The binder covered a patch of the bacterial ribosome maturation factor RimM where strands and loops lie beside a short helix, and where exposed hydrophobic side chains are flanked by charged ones. All structures and binding effects described here were computed, and none came from measurement.

Target sequence: MGDLVCVGRILGVHGLKGLLKVHSFTEPPDALFSYPCLDKQGDALLTFDTRSLSVRGHYQGRPFFLVGAEGCSTREQASLLVTKKLYIPKKDLPGLDEDVFYHHALEGLAVLHPISKAPLGHVRSVHNFGAGDLLDVKTKAGPSLFVPFRADVVADISLENSTLSLTSHGLTFFDIMPPSRSSPKPSS

Starting binder: MTEEEYIIVVIIVNMASIVHRLLEEYGEEDPELRRDLDRIFDILIKLLRPFANKGGDWSSKFARQ

The two are predicted to dock like this:
């Protein structure tokens, strides 16, 4: 199994019977639950019990799911899975909208300077307003800005390290909003 | 993409970023401003559209197609 795609994340536990809170990166959002999921090494991680699936969190504008998994019947077992990312082999994805799920997988990635690898911010969301994909990047200094998701702008992506490196051209999009002289420094 | 085209894209994307932030900050408070900013945003996206073609981009690394 060569290529794996991140399709979701375990956010937390619910109750005492091993229910998991899951953020899905698939479109439709419940599609990932029909697949056996792997860890980032490609080893079997879990298989969901779709009969226990419910939508609980329309809070904060995005759904998350409550769902059980095989072999996961206690809070202690579920707690071991918290923060883990869920992967599916690339070859198993033809029934999913691949464009949409990778948009969700890009959320949260640290955006790195092309040379120093210093974090410049993180991807807040991915948008396509009819002109290609734009990364909505929340910068460390505060303002968000769009960065085109293109090969001449993005040099490398590592879902395993949760990073996205820019090219030198990509760095130029970070020069659009000079710091205000009247703005207080939030750190220092 | 040529250097001139790159400069144009940077300008349009930067302007779109600014308009997007203004919509987030002020769009709910002032319906007329929201309408004007939405129109400006739409124009910027239309201007950006000819540069959106991305054959061979990162999408292929995520099992696109």
């Amino acid at each position: 199994m060569g290529d794996l795609v991140c399709v979701g994340r375990i956010l937390g536990v619910h109750g005492l019977k091993g229910l998991l809170k899951v953020h899905s990166f698939t479109e439709p959002p419940d599609a990932l639950f029909s697949y056996p999921c792997l860890d980032k090494q490609g080893d079997a991680l879990l298989t969901f019990d779709t009969r226990s699936l419910s939508v609980r969190g329309h809070y904060q504008g995005r759904p998350f799911f409550l769902v059980g998994a095989e072999g996961c019947s206690t809070r202690e077992q579920a707690s071991l899975l918290v923060t883990k990312k869920l992967y599916i082999p690339k070859k198993d994805l033809p029934g999913l909208d691949e464009d949409v799920f990778y948009h969700h997988a890009l959320e949260g990635l640290a955006v790195l300077h092309p040379i120093s690898k210093a974090p410049l911010g993180h991807v807040r969301s991915v948008h396509n307003f009819g002109a290609g994909d734009l990364l909505d990047v929340k910068t460390k200094a505060g303002p968000s800005l769009f960065v085109p998701f293109r090969a001449d702008v993005v040099a490398d992506i590592s879902l395993e390290n949760s990073t996205l490196s820019l090219t030198s051209h990509g760095l130029t999009f970070f020069d659009i909003m000079p710091p205000s002289r009247s703005s207080p420094k939030p750190s220092s | 993409m040529t250097e001139e085209e790159y400069i144009i894209v940077v300008i349009i994307v930067n302007m779109a970023s600014i308009v997007h932030r203004l919509l987030e900050e002020y769009g709910e408070e002032d319906p007329e401003l929201r309408r004007d900013l939405d129109r400006i945003f739409d124009i910027l996206i239309k201007l950006l559209r000819p540069f959106a073609n991305k054959g061979g981009d990162w999408s292929s690394k995520f099992a696109r197609q």

This 65-residue minibinder used two helices and a tail. Its first helix lay across the target's Phe146, Phe173 and Ile176, its second covered Phe129 through Ala131, and its tail reached the region around Arg150. Each mutant was made from the best design so far, called the template, and compared with it. Mutated positions always belong to the binder.

The first mutant combined E24Y and K54E. Glu24 had formed a salt bridge with the target's Arg124, while lying near the like-charged Asp136, and Lys54 had grazed the target's Arg150. Due to these mutations, the predicted interaction was severely undermined. No reliable pose emerged. Tyrosine cannot form the salt bridge, a plausible cause, although the effect of K54E could not be separated.

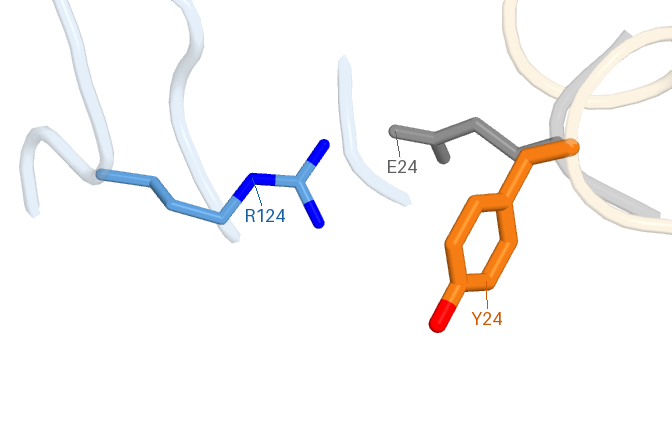
E24Y laid onto the earlier pose near the target's Arg124, with the old side chain gray, the new one orange and target residues blue. In every panel, a dashed line is a polar contact in that particular model; the text counts only contacts that most of the models share.

Next came E24K, F51L and A63L. Besides the Glu24 salt bridge, these involved Phe51, whose backbone hydrogen-bonded to the target's Arg150, and Ala63, which had no steady contact. The mutant was predicted to engage the target far less strongly than the template did. Its placement was uncertain. Lysine at 24 would face a positive arginine, so both results fitted a preference for an acid there, without proving it.

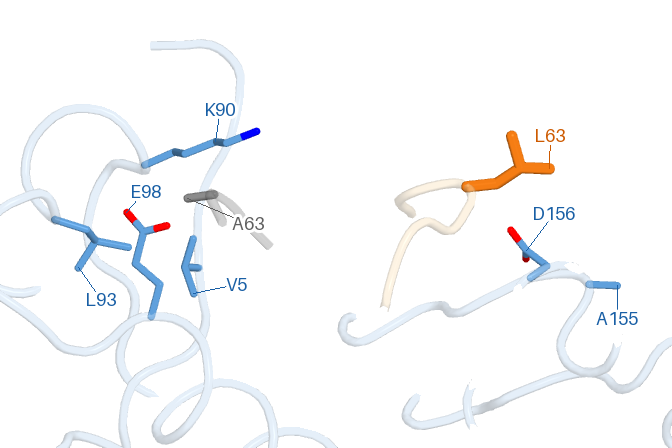
A63L laid onto the earlier pose, with target residues including Leu93, Glu98 and Asp156.

Y6F and D57S changed Tyr6, which rested on the target's His169 and Phe173, and Asp57, a tail residue with no lasting partner. Versus the template, this mutant was predicted to be the stronger binder, and it became the new template. Phe6 kept the same partners, Ser57 brushed the target's Ala151, and the binder's Gly55 gained a backbone hydrogen bond to that alanine. Dropping a hydroxyl may have suited the aromatic patch, or removing a charge may have let the tail settle.

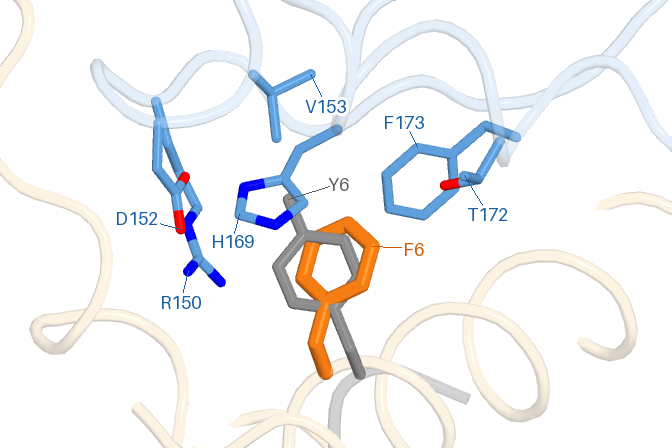
Y6F beside target residues including Val153, His169 and Phe173.

F6Y restored the tyrosine against the target's His169 and Phe173, while I45D replaced a second-helix isoleucine that lay on the target's Phe129. Swapping in this pair left a much weaker binder in the prediction. There was no dependable model of the complex. Since the starting design had accommodated Tyr6, the likelier culprit was Asp45: covering a carboxylate with an aromatic ring strips away its water and offers little in return.

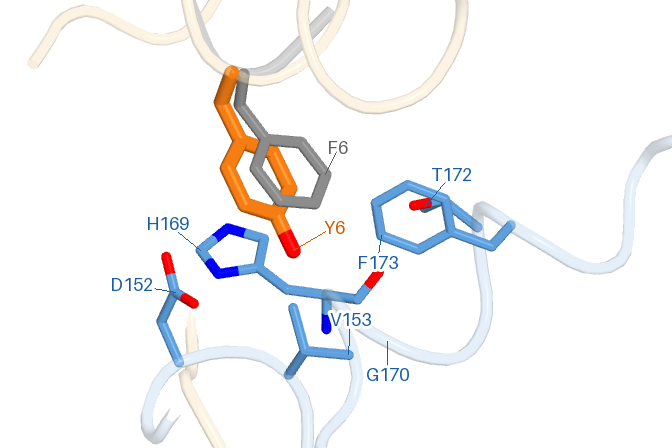
F6Y laid onto the earlier pose near the target's His169, Thr172 and Phe173.

I7E, S17T and A52M were then made together. Ile7 had no steady contact, Ser17 touched the target's Leu145 and hydrogen-bonded to the backbone of Phe146, and Ala52 sat on the target's Ala131. The computed outcome was a gain in binding, and this mutant became the template.

The pose shifted. Glu7 stayed out of contact, while Thr17 kept serine's interactions and also reached the target's Ile176. Met52 extended to the target's Pro148 and Arg150, with a backbone hydrogen bond to the latter. The binder's Trp58 gained a hydrogen bond to the Arg150 backbone, although Gly55 lost its bonds to Ala151 and Asp152. Threonine's extra methyl and methionine's longer chain probably filled spare room, but no single mutation could be credited.

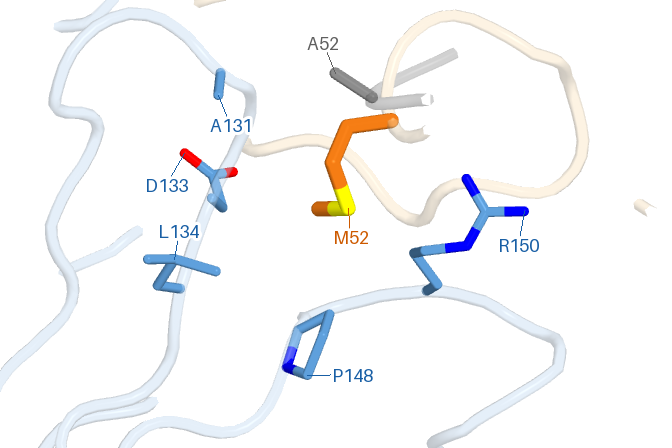
A52M near the target's Ala131, Pro148 and Arg150, with the old binder laid onto the new pose.

M52K, F62L and A63M altered that methionine, along with Phe62, which leaned on the target's Tyr102, and the unengaged Ala63. With these mutations, the modelled interaction was weakened. In a shifted pose, Lys52 retained only the target's Ala131, Leu62 moved to Asp99 and the stretch around Phe149, and Met63 made a backbone hydrogen bond with Ala151. The binder's Leu48 lost its contact with Ala131, and Arg49 its bond to Gly130. The new tail contacts apparently did not repay the loosening of the second helix.

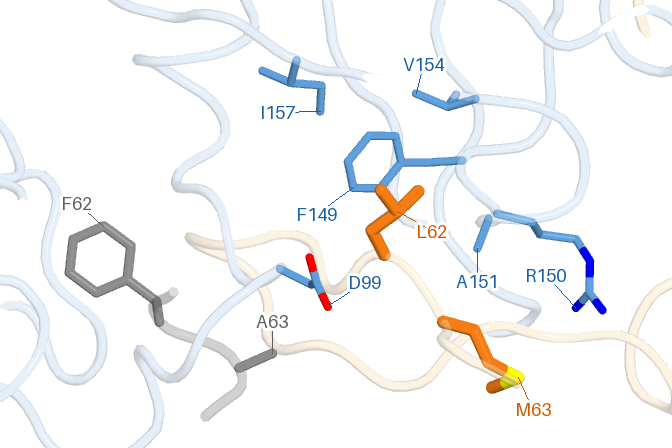
F62L and A63M near the target's Asp99, Phe149, Ala151 and Val154, with the old binder laid onto the new pose.

Another mutant carried L48F, S57I and W58Y. Leu48 had touched the target's Ala131, and Ser57 had skimmed Phe149 and Arg150. Trp58 had nestled among target residues including Phe101, Phe149, Val154 and Ile157, hydrogen-bonding to the backbones of Arg150 and Val154. This mutant was expected to bind far less strongly than the template. Phe48 added contacts with the target's Leu134 and Pro148, while Ile57 made no steady ones. Tyr58 kept tryptophan's neighbors but neither hydrogen bond, suggesting that this pocket needed polar pairing as well as an aromatic ring.

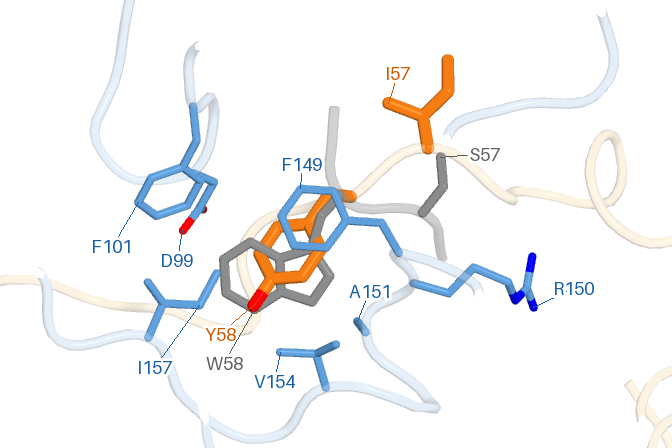
W58Y and S57I, with target residues including Phe101, Phe149, Arg150 and Val154.

N14A shortened a first-helix residue resting on the target's Ile176, and S60E changed a tail residue with no regular partner. Versus the template, the mutant was probably about an equally good binder in the model, and neither mutation was kept. Ala14 still touched Ile176, and Glu60 remained free. The binder's Val9 and Val10 gained contacts on the target's helix, perhaps offsetting the loss of the Trp58 bond to Arg150.

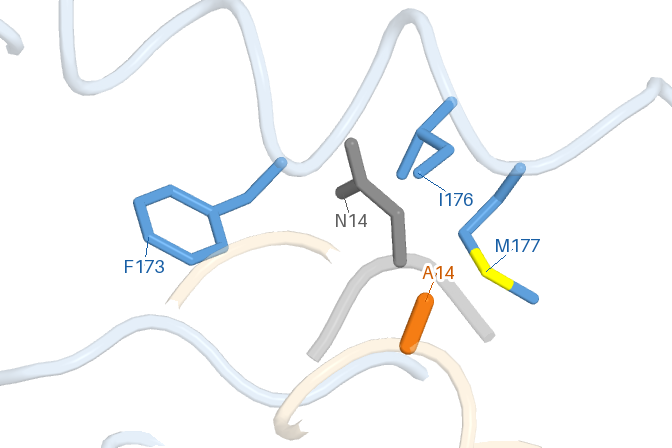
N14A beside the target's Phe173, Ile176 and Met177.

E3V, F41Y and R64L followed. Glu3 had hydrogen-bonded to the target's His169, Phe41 had lain against Phe129 and Phe146, and Arg64 had no stable contact in this template. Swapping them in was predicted to leave a far weaker binder. No convincing pose was found. Valine cannot keep the hydrogen bond, and tyrosine would bring a hydroxyl into a hydrophobic cluster, so either might have contributed.

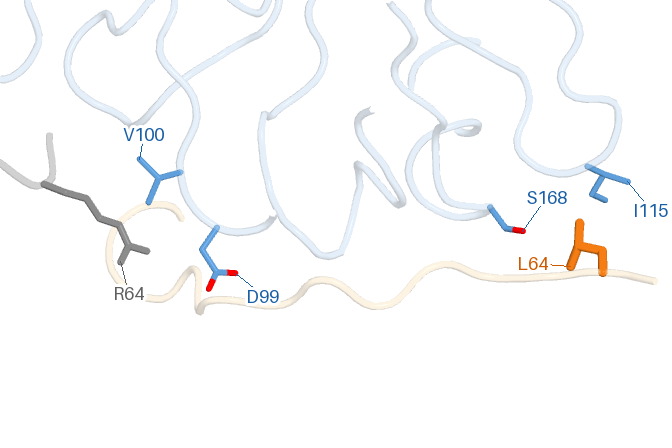
R64L laid onto the earlier pose, with target residues including Asp99 and Val100.

S60E and K61R changed two tail residues, neither in steady contact with the target. The predicted outcome was a large loss of binding. The mutant could not be placed with confidence, and the contacts did not explain why. S60E had been tolerated alongside N14A, which cast suspicion on Arg61 or on the combination.

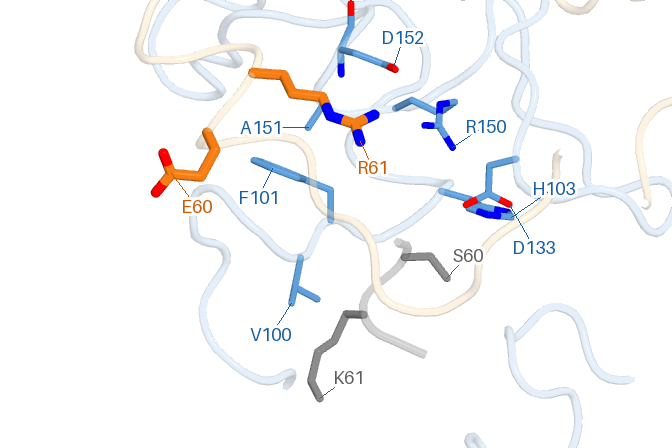
K61R and S60E laid onto the earlier pose, with target residues including Phe101, Asp133 and Arg150.

R49E was paired with K54H. Arg49 had touched the target's Ala131 and hydrogen-bonded to the backbone of Gly130, while Lys54 lay at the fringe of Arg150. Due to this pair, the computed interaction was badly undermined. No trustworthy pose resulted. Glutamate cannot donate a hydrogen bond to a backbone carbonyl as arginine can, which may account for the loss.

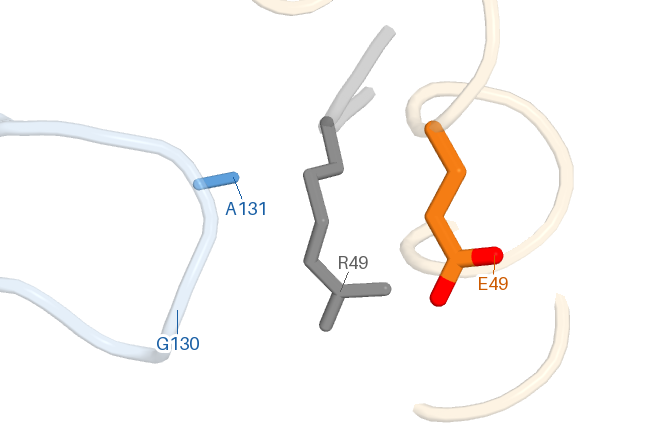
R49E laid onto the earlier pose beside the target's Gly130 and Ala131.

R21W, S57Q and S60W replaced Arg21, hydrogen-bonded to the backbone of the target's Ser144, the lightly engaged Ser57 and the free Ser60. This mutant engaged the target far less strongly than the template in the prediction. The pose moved, with Trp21 on the target's Gly142, Pro143 and Pro178, Trp60 on Val5 and Glu98, and Gln57 unengaged. The binder's Ala16 lost contact with Phe146, and Trp58 lost its bond to Arg150. The bulky rings may have gained peripheral contacts at the expense of central ones.

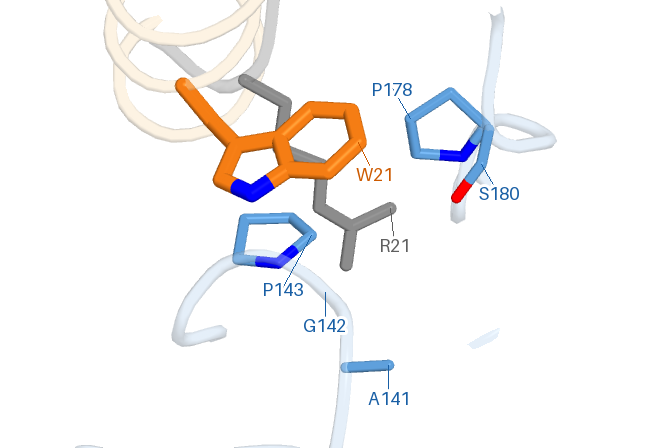
R21W near the target's Gly142, Pro143 and Pro178, with the old binder laid onto the new pose.

H20M and R49Q removed a histidine that lay on the target's Phe146 and the arginine bonded to Gly130. Versus the template, this was probably a far weaker binder, by prediction. Its position on the target was unresolved. Glutamine can donate hydrogen bonds but is shorter than arginine, so both replacements at 49 fitted a need for a long donor. Losing the histidine ring could also have mattered.

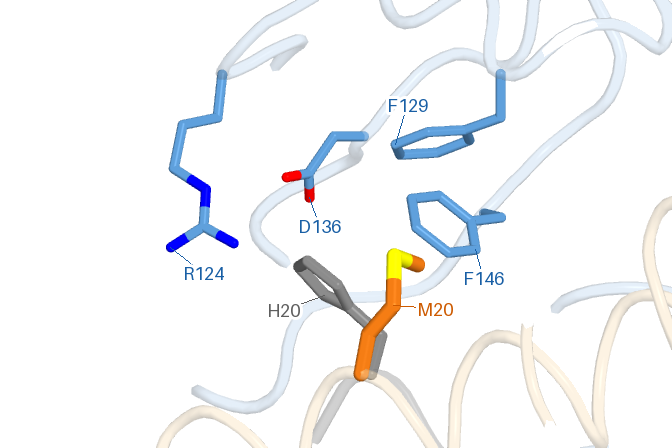
H20M laid onto the earlier pose, with target residues including Phe129 and Phe146.

E3P, K54S and F62L changed Glu3, bonded to the target's His169, Lys54, marginally touching Arg150, and Phe62, resting on Tyr102. Swapping in these three left a much weaker modelled binder. No credible pose remained. Proline, like valine before it, would forfeit the bond to His169. However, every mutant altered at 54 or 62 had also fared worse, so the cause stayed open.

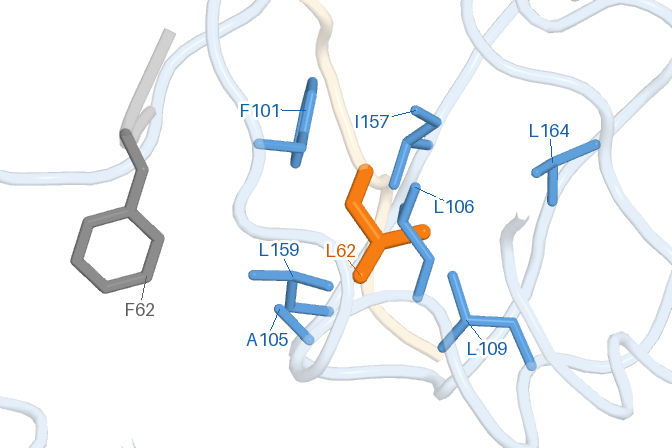
F62L laid onto the earlier pose, with target residues including Phe101, Leu106 and Ile157.

M1G and S57I replaced Met1, which just reached the target's Arg150 and Asp152, and Ser57, which just reached Phe149 and Arg150. The expected outcome was a large loss of binding. The pose was again uncertain, and such light contacts did not explain it. Larger residues at 57 may have disturbed the turn preceding Trp58, though none was tested alone.

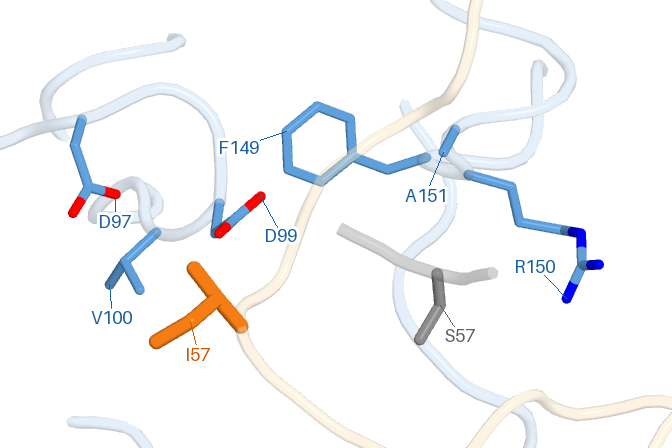
S57I laid onto the earlier pose near the target's Phe149, Arg150 and Ala151.

The best design overall was the template carrying Y6F, I7E, S17T, A52M and D57S. It was predicted to bind far better than the starting design, with a confidently modelled interface.

Final binder: MTEEEFEIVVIIVNMATIVHRLLEEYGEEDPELRRDLDRIFDILIKLLRPFMNKGGSWSSKFARQ

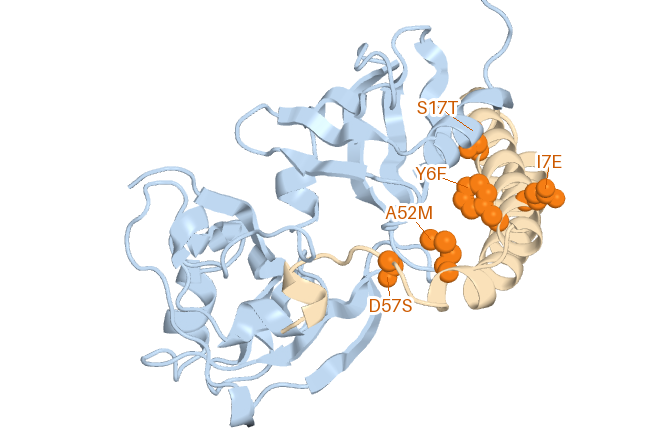
The whole final complex, with the target pale blue, the binder pale orange and side chains that differ from the start as orange spheres.

Because mutations always came in groups, the preferences at single positions remained inferences. The predictions favored a largely hydrophobic center, with binder Phe6, Val10 and Val13 on the target's Phe173, Thr17 against Leu145 and Ile176, and Phe41 and Ile45 over Phe129. They favored a long, uncharged residue such as methionine at 52, and tryptophan at 58, where it both filled a pocket and bonded to the target's backbone. Around this center they favored acids at 3 and 24, facing the target's His169 and Arg124, arginines at 21 and 49 to reach its backbone, and a small serine at 57. They argued against charge at 45 or 52, against bulky additions at the rim, and against trading established hydrogen bonds for extra packing.